Our target is the saposin-like type B domain-containing protein from Hexamita inflata.

Its sequence is: MFQLIYVMLSNEIFKIDLKCDVCVIVIDSVYAYVEDQDNEQAVTEYLGKVCEYIPQDLFNWCEQMIQTYYQVLIQEIVEGHPPYEICQSLTLC

Our starting nanobody, numbered sequentially along the chain, is: QVQLQESGGGLVQPGGSLRLSCAASGSLFFILVLGWYRQVPGKERELVATIRAHGETEFADSARGRFTISRGNAKNTVYLQMNNLKPEDTAVYYCWSLIFFDELSETWGQGTQVTVSS

Predicted starting complex, target first:
């Protein structure tokens, strides 16, 4: 299911690393859109729906990632750790 | 929808420095890549530098070694530090993003003029 995707935009070819990029983007979106990121319940609620915004081909990966790392993600996010560091610690980057 | 706002352009002497900033704002979306293109009148836009969500950067040959690119923390902001500027760097610089929301799409800023002249 997962694979590298190459997209040609504006005469350039971009390689997308879906594991790392999706992980970082999901966490960035929590920090951008959850008003009270110190609130574990608010973070949990958002993580429960975030994969609905991910393209259909990647939905299962997003859901599997969230389900697999659920408690760690919530803890690291509430503690305010940088997204890339969180994703590195999960070996997704 | 996403809007990109550039700042930091201007007039500078050869050998000087400028820092361009770009901030993204708008609806809920996921930004995969932020970067900068530039355009000299009569030529096609050309890539200058990009930075991925996970921090990996790429540079055009003309920028490598003189420019650096960085992202702000969680604010969807990108900075282009341009050092040792040359007259050939004179162009309109456009902030650019690759956005991941339901499908991949790109968004452009309005552009900021950089002029390098004595």
């Amino acid at each position: 299911m997962f694979q590298l995707i190459y997209v040609m935009l504006s005469n350039e070819i971009f390689k997308i690393d879906l594991k790392c990029d999706v992980c970082v983007i999901v966490i960035d979106s929590v920090y951008a859109y959850v008003e009270d990121q110190d609130n574990e319940q608010a973070v949990t609620e958002y993580l429960g729906k975030v994969c609905e915004y991910i393209p259909q081909d990647l939905f299962n990966w997003c859901e599997q990632m969230i389900q697999t790392y659920y408690q760690v993600l919530i803890q690291e996010i509430v503690e305010g750790h940088p997204p890339y560091e969180i994703c590195q610690s999960l070996t997704l980057c | 929808q996403v809007q990109l706002q550039e700042s930091g352009g201007g007039l500078v002497q050869p050998g000087g420095s400028l820092r361009l900033s770009c901030a993204a704002s708008g609806s809920l979306f996921f930004i995969l890549v932020l970067g900068w293109y530039r355009q000299v009148p009569g030529k096609e836009r050309e890539l200058v530098a990009t930075i991925r969500a996970h921090g990996e950067t790429e540079f055009a040959d003309s920028a490598r070694g003189r420019f650096t690119i960085s992202r702000g923390n969680a604010k969807n902001t990108v900075y282009l530090q341009m050092n040792n500027l040359k007259p050939e760097d004179t162009a309109v610089y456009y902030c650019w993003s690759l956005i991941f929301f339901d499908e991949l799409s790109e968004t452009w800023g309005q552009g900021t003029q950089v002029t390098v002249s004595s």

None of these binders has been made or tested, so every structure and every effect on binding is a prediction.

Our first candidate carries A53→V, in CDR2. If the nanobody is edited this way, it is predicted to bind the target just as strongly. The alanine rests against the target's I25, whereas the valine meets the target's D21 and V24, and the binder's F100 picks up I25. This looks like a reshuffling of contacts with little net gain, and the parent sequence, our best design so far, stays as it is.

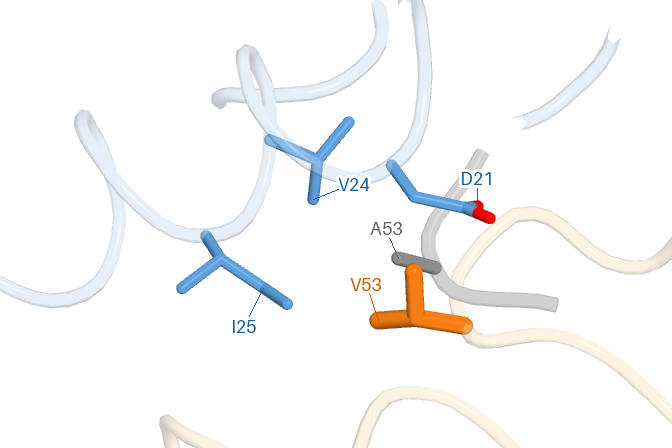
A53→V beside the target's D21, V24 and I25, with the old side chain in gray, the new one in orange and target residues in blue. Here and below, any dashes link polar atoms that lie close in one sampled model; the text goes by what most predictions agree on, which may be fewer bonds.

Next we pair L32→V in CDR1 with L98→K in CDR3. The modelled complex is likely no different in strength from the parent's. The binder's L32 lies against the target's D21 and I25, while the shorter valine only grazes the target's L18. The lysine gives up L98's contact with the target's L9 and finds no lasting partner. The nanobody also shifts, and its H54 meets the target's D21, which may offset the losses. Neither mutation is kept.

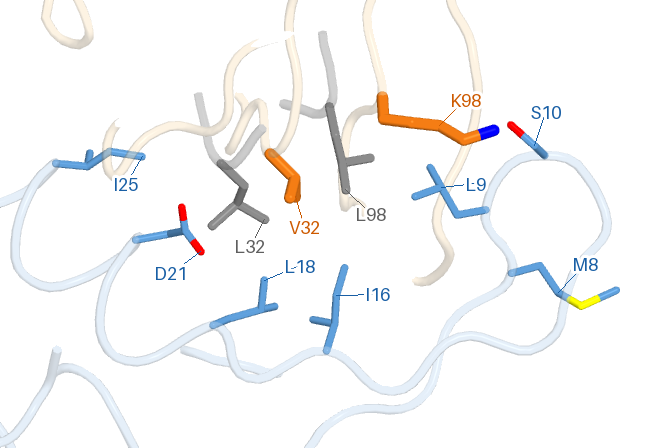
L32→V and L98→K, with target residues including L9, L18, D21 and I25.

Now a charge reversal in CDR2: E58→K is expected to leave binding as is. The glutamate has no regular partner, whereas the lysine forms a salt bridge with the target's E12 and a hydrogen bond to the backbone of its I13. Why no benefit? Perhaps these polar bonds only repay the cost of stripping water from the groups involved. The parent sequence stands.

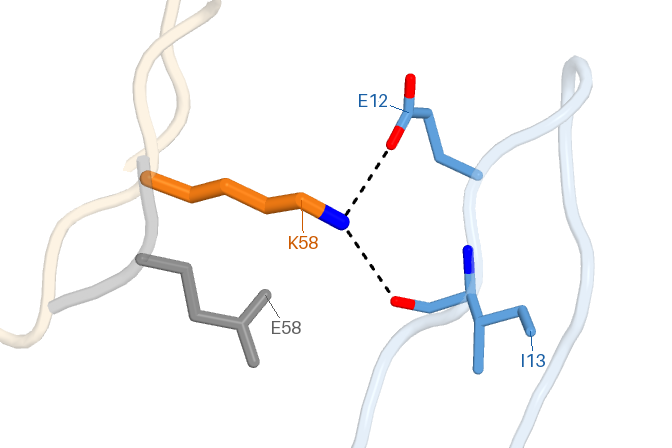
E58→K with the target's E12 and I13.

This candidate combines A53→K with F101→Y in CDR3. Following these mutations, the complex is predicted to be less stable. In the parent, the binder's A53 touches the target's I25, and its F101 leans on the target's Y53. The candidate cannot be placed on the target with confidence, so we have no new contacts to inspect and cannot blame either mutation alone. We drop both.

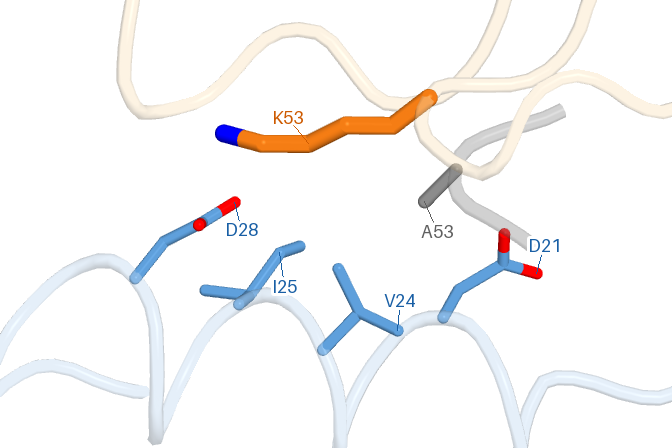
A53→K with the target's D21, V24, I25 and D28.

F30→L in CDR1 and I99→W in CDR3, applied together, yield a tighter predicted binder. The phenylalanine sits among the target's I25, V50, Y53 and I54. The leucine keeps I25 but, as the nanobody repositions, meets the target's P55 and L58 instead. Elsewhere, the binder's A53, H54 and W96 gain contacts with the target's D21, V24 and L9, respectively. Neither residue at binder position 99 holds on to the target. Leucine may suit this hydrophobic patch better, or tryptophan may reshape its loop; we cannot separate the two. Both enter the parent sequence.

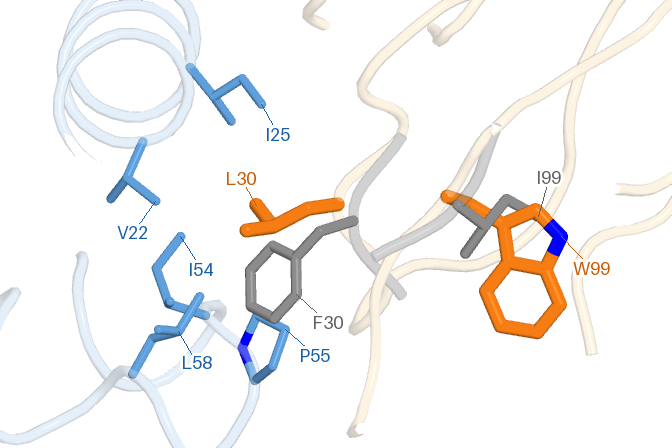
F30→L and I99→W near the target's V22, I25, I54, P55 and L58, with the old binder laid onto the new pose.

On this background we revisit A53→V. If the binder takes the valine now, it is predicted to bind more strongly. Alanine and valine both touch the target's D21 and I25, so the extra methyl groups plausibly fill that space more snugly. Meanwhile the binder's F100 gains the target's L18, and its H54 loses the target's C20. Notice that this same mutation was neutral earlier: its value seems to depend on how the nanobody sits. We carry it forward.

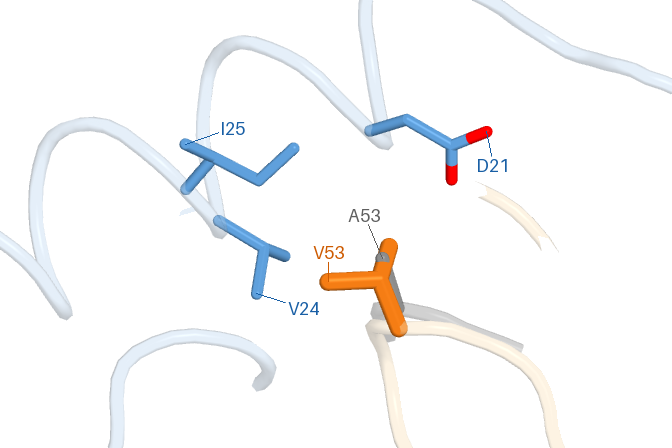
A53→V with the target's D21, V24 and I25.

Add one more carbon and we have V53→I. The modelled complex bearing this mutation is likely far looser than the parent's. Isoleucine still touches the target's D21 and I25, so the local contacts do not explain the drop. Farther off, the binder's N73 loses its hydrogen bond to the target's D28, which pairs with the binder's K75 instead, and the binder's F101 leaves the target's P55. A bulkier branched side chain may nudge the surrounding loops out of place. Valine stays.

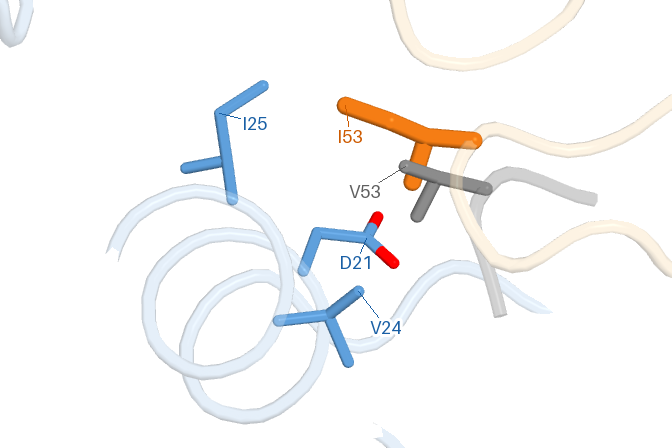
V53→I with the target's D21, V24 and I25.

E58→K returns, now alongside W96→V in CDR3, and the pair is expected to improve binding. In this parent, the binder's E58 sits near the target's E12, negative against negative. Lysine turns that into a salt bridge, hydrogen-bonds to the backbone of the target's I13 and lies against its F14. At binder position 96, valine keeps the target's L9 but releases F14, which the binder's V33 now touches. The binder's Y37 also gains a hydrogen bond to the L9 backbone. Relieved repulsion and a closer fit without the tryptophan are both plausible reasons, and both mutations are kept.

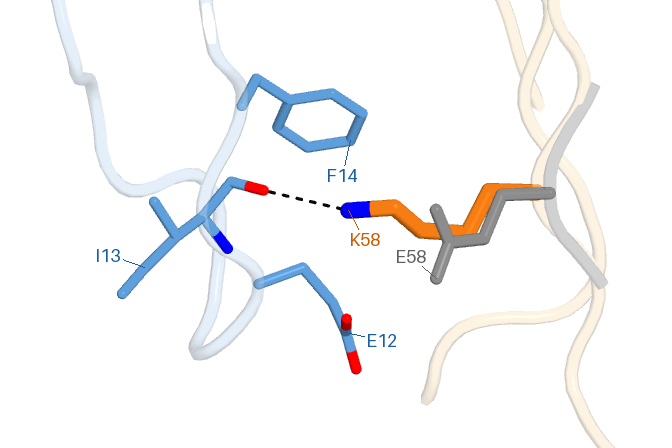
E58→K with the target's E12, I13 and F14.

L28→I, applied in CDR1, yields a binder computed to be equivalent to the parent sequence. Leucine rests on the target's Y53, while isoleucine only brushes the target's stretch from E52 to P55. That contact apparently contributes little, and we retain leucine.

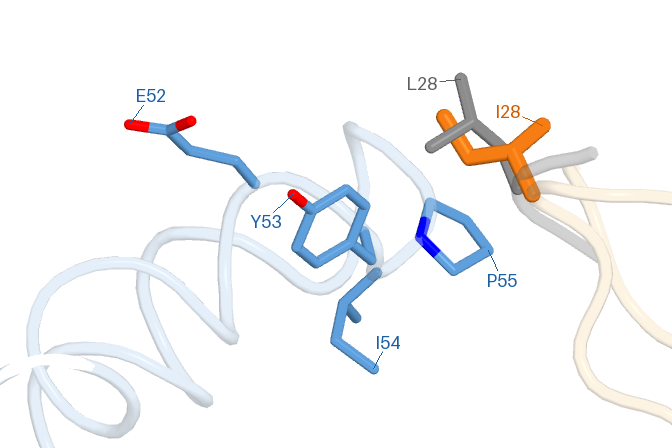
L28→I with the target's E52, Y53, I54 and P55.

Now consider F100→Y in CDR3. If the binder is edited this way, it is predicted to hold the target more strongly. Phenylalanine lies against the target's L18 and L58. Tyrosine preserves both contacts and also reaches the target's D57, forming a hydrogen bond. A ring tipped with a hydroxyl seems well matched to a hydrophobic patch with an acid at its rim. The binder's K58 slips off the target's F14, but Y100 joins the parent sequence.

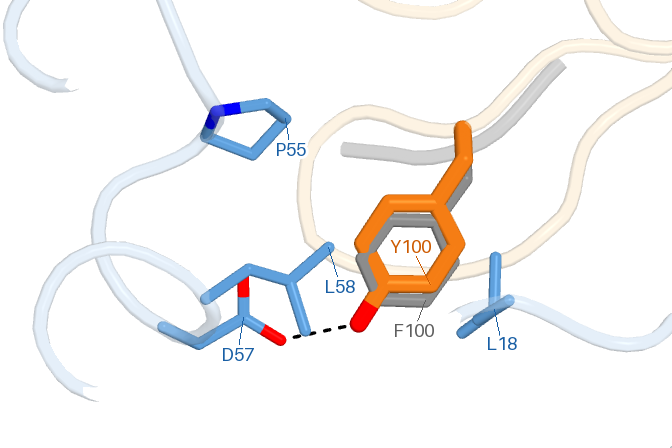
F100→Y with the target's L18, P55, D57 and L58.

We try L28→I again on this new parent. The modelled complex is likely no tighter or looser. This time neither side chain makes lasting contact with the target, so there is little for the swap to change. Leucine remains.

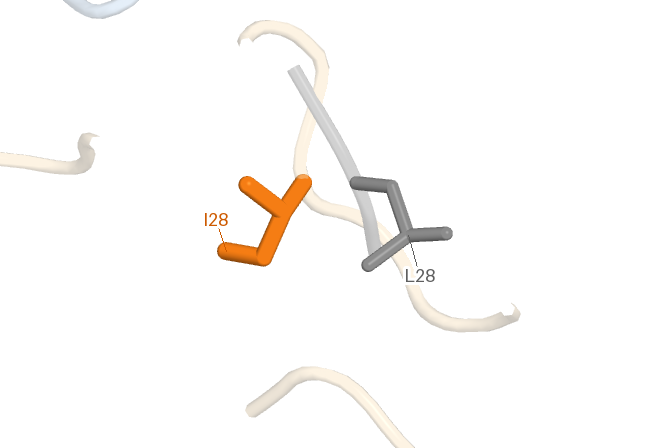
L28→I, with no target residue close enough to be drawn.

The next candidate joins F29→I in CDR1 with Y100→H. Following these mutations, the complex is predicted to be far less stable. Binder position 29 goes from no regular contact to a glancing one with the target's Y33. Histidine loses the tyrosine's whole grip on the target's L18, D57 and L58. The nanobody moves, and despite some new contacts, its L32, V33 and L47 let go of the target's D21, F14 and E12, respectively. The smaller, more polar ring is a natural suspect, although this pair does not isolate it. We discard both.

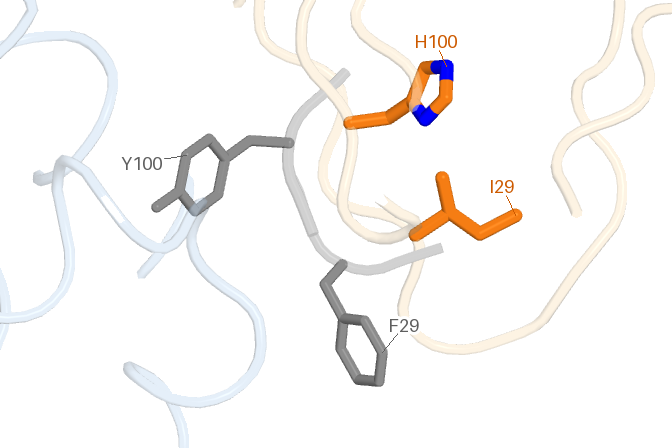
Y100→H and F29→I, with the old binder laid onto the new pose and no target residue near enough to be drawn.

F29→V and V53→E, applied together, yield a binder predicted to match the parent. The new V29 just skims the target's P55. Glutamate keeps the target's I25, trades its D21 for V24, and sits near the like charge of its D28. The binder's L32 and K58 gain the target's L18 and F14, which may compensate. So size alone is unlikely to explain the isoleucine result; perhaps a flexible chain can adjust where a branched one cannot. The parent sequence is unchanged.

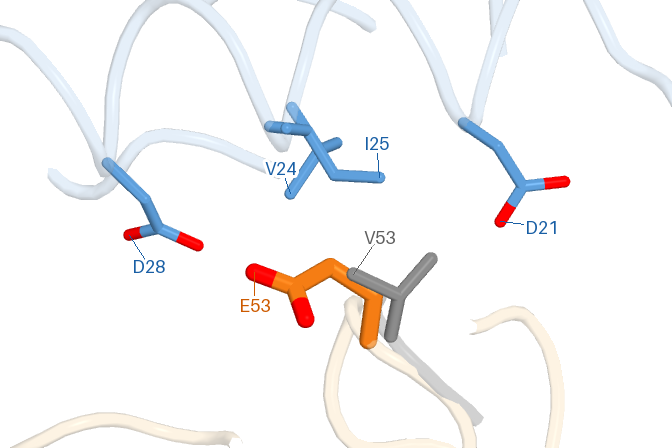
V53→E with the target's D21, V24, I25 and D28.

If we make V33→I in CDR1, the nanobody is predicted to bind just as strongly. Valine touches the target's F14, and isoleucine extends to its I16 as well, while the binder's K58 regains F14. Extra contact evidently does not guarantee a gain, and we keep valine.

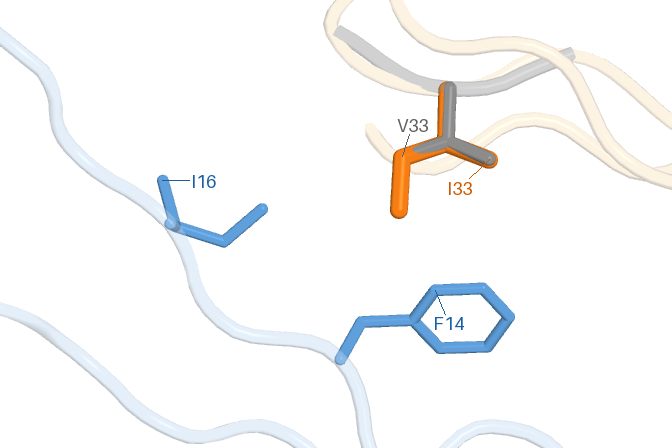
V33→I with the target's F14 and I16.

Here we have L32→D together with T50→S in CDR2. The modelled complex is likely about as tight as the parent's. Serine touches the target's F14, as threonine does. Aspartate keeps leucine's partners, the target's I16 and D21, but puts a negative charge beside D21, and the binder's R52 loses its salt bridge to that residue. Contacts also rearrange around the binder's L30. They do not readily explain the tolerance, though it hints that the bridge is dispensable. Neither mutation goes forward.

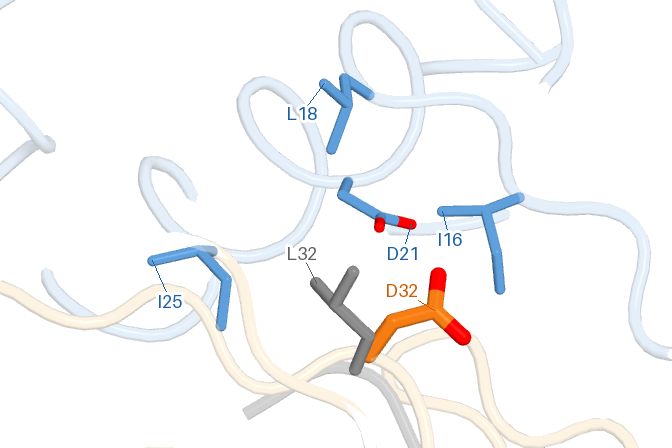
L32→D with the target's I16, L18, D21 and I25.

In CDR2, R52→Q is expected to improve binding. Arginine makes a hydrogen bond to the backbone of the target's K15 and a salt bridge with its D21; glutamine keeps only the hydrogen bond. The binder's K58 also loses its salt bridge with the target's E12 and settles against its F14. The contacts give no obvious reason for the gain, but a smaller, neutral side chain may make the same backbone bond at a lower cost in lost water and flexibility. We keep it.

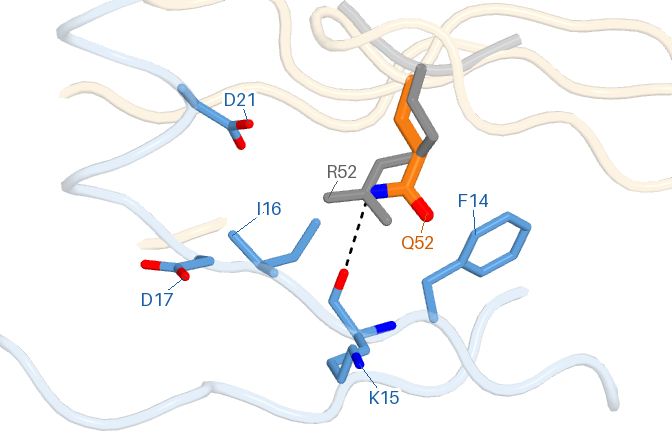
R52→Q with the target's F14, K15, I16, D17 and D21.

That brings us to our best design, which carries F30→L, R52→Q, A53→V, E58→K, W96→V, I99→W and F100→Y. It is predicted to bind far better than the starting nanobody, and its interface is modelled with confidence.

Its sequence is: QVQLQESGGGLVQPGGSLRLSCAASGSLFLILVLGWYRQVPGKERELVATIQVHGETKFADSARGRFTISRGNAKNTVYLQMNNLKPEDTAVYYCVSLWYFDELSETWGQGTQVTVSS

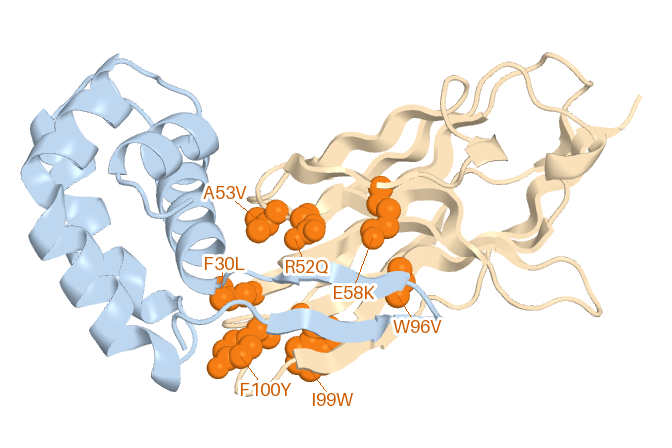
The whole final complex, with the target in pale blue, the binder in pale orange and the side chains that differ from the start as orange spheres.

So what does this target want? On its helical face, the predictions favor hydrophobic side chains of a well-fitted shape, with hydrogen bonds to the nearby acids. The clearest cases are the binder's Y100, spanning the target's L18, P55 and L58 while bonding to D57, and the binder's compact V53, against the target's D21 and I25. The binder's L30, which arrived together with W99, covers the target's I25 and P55, while the binder's H54 and N73 bond to the target's D21 and D28.

Along the target's strands, the predictions favor backbone hydrogen bonds and nonpolar contact. The binder's Y37, K58 and Q52 bond to the backbone of the target's L9, I13 and K15, respectively, with neutral glutamine preferred to arginine. Around them, the binder's V33, T50, V96, L98 and L104 cover the target's I5, V7, L9, F14 and I16. Binder positions 28, 32, 33 and 50 tolerate the changes we tried.

The predictions argue against isoleucine at binder position 53 and, less certainly because each came with a second mutation, against lysine there and histidine at 100. They also give little reason to chase salt bridges for their own sake. And when the nanobody shifts on the target, a previously neutral mutation deserves another look.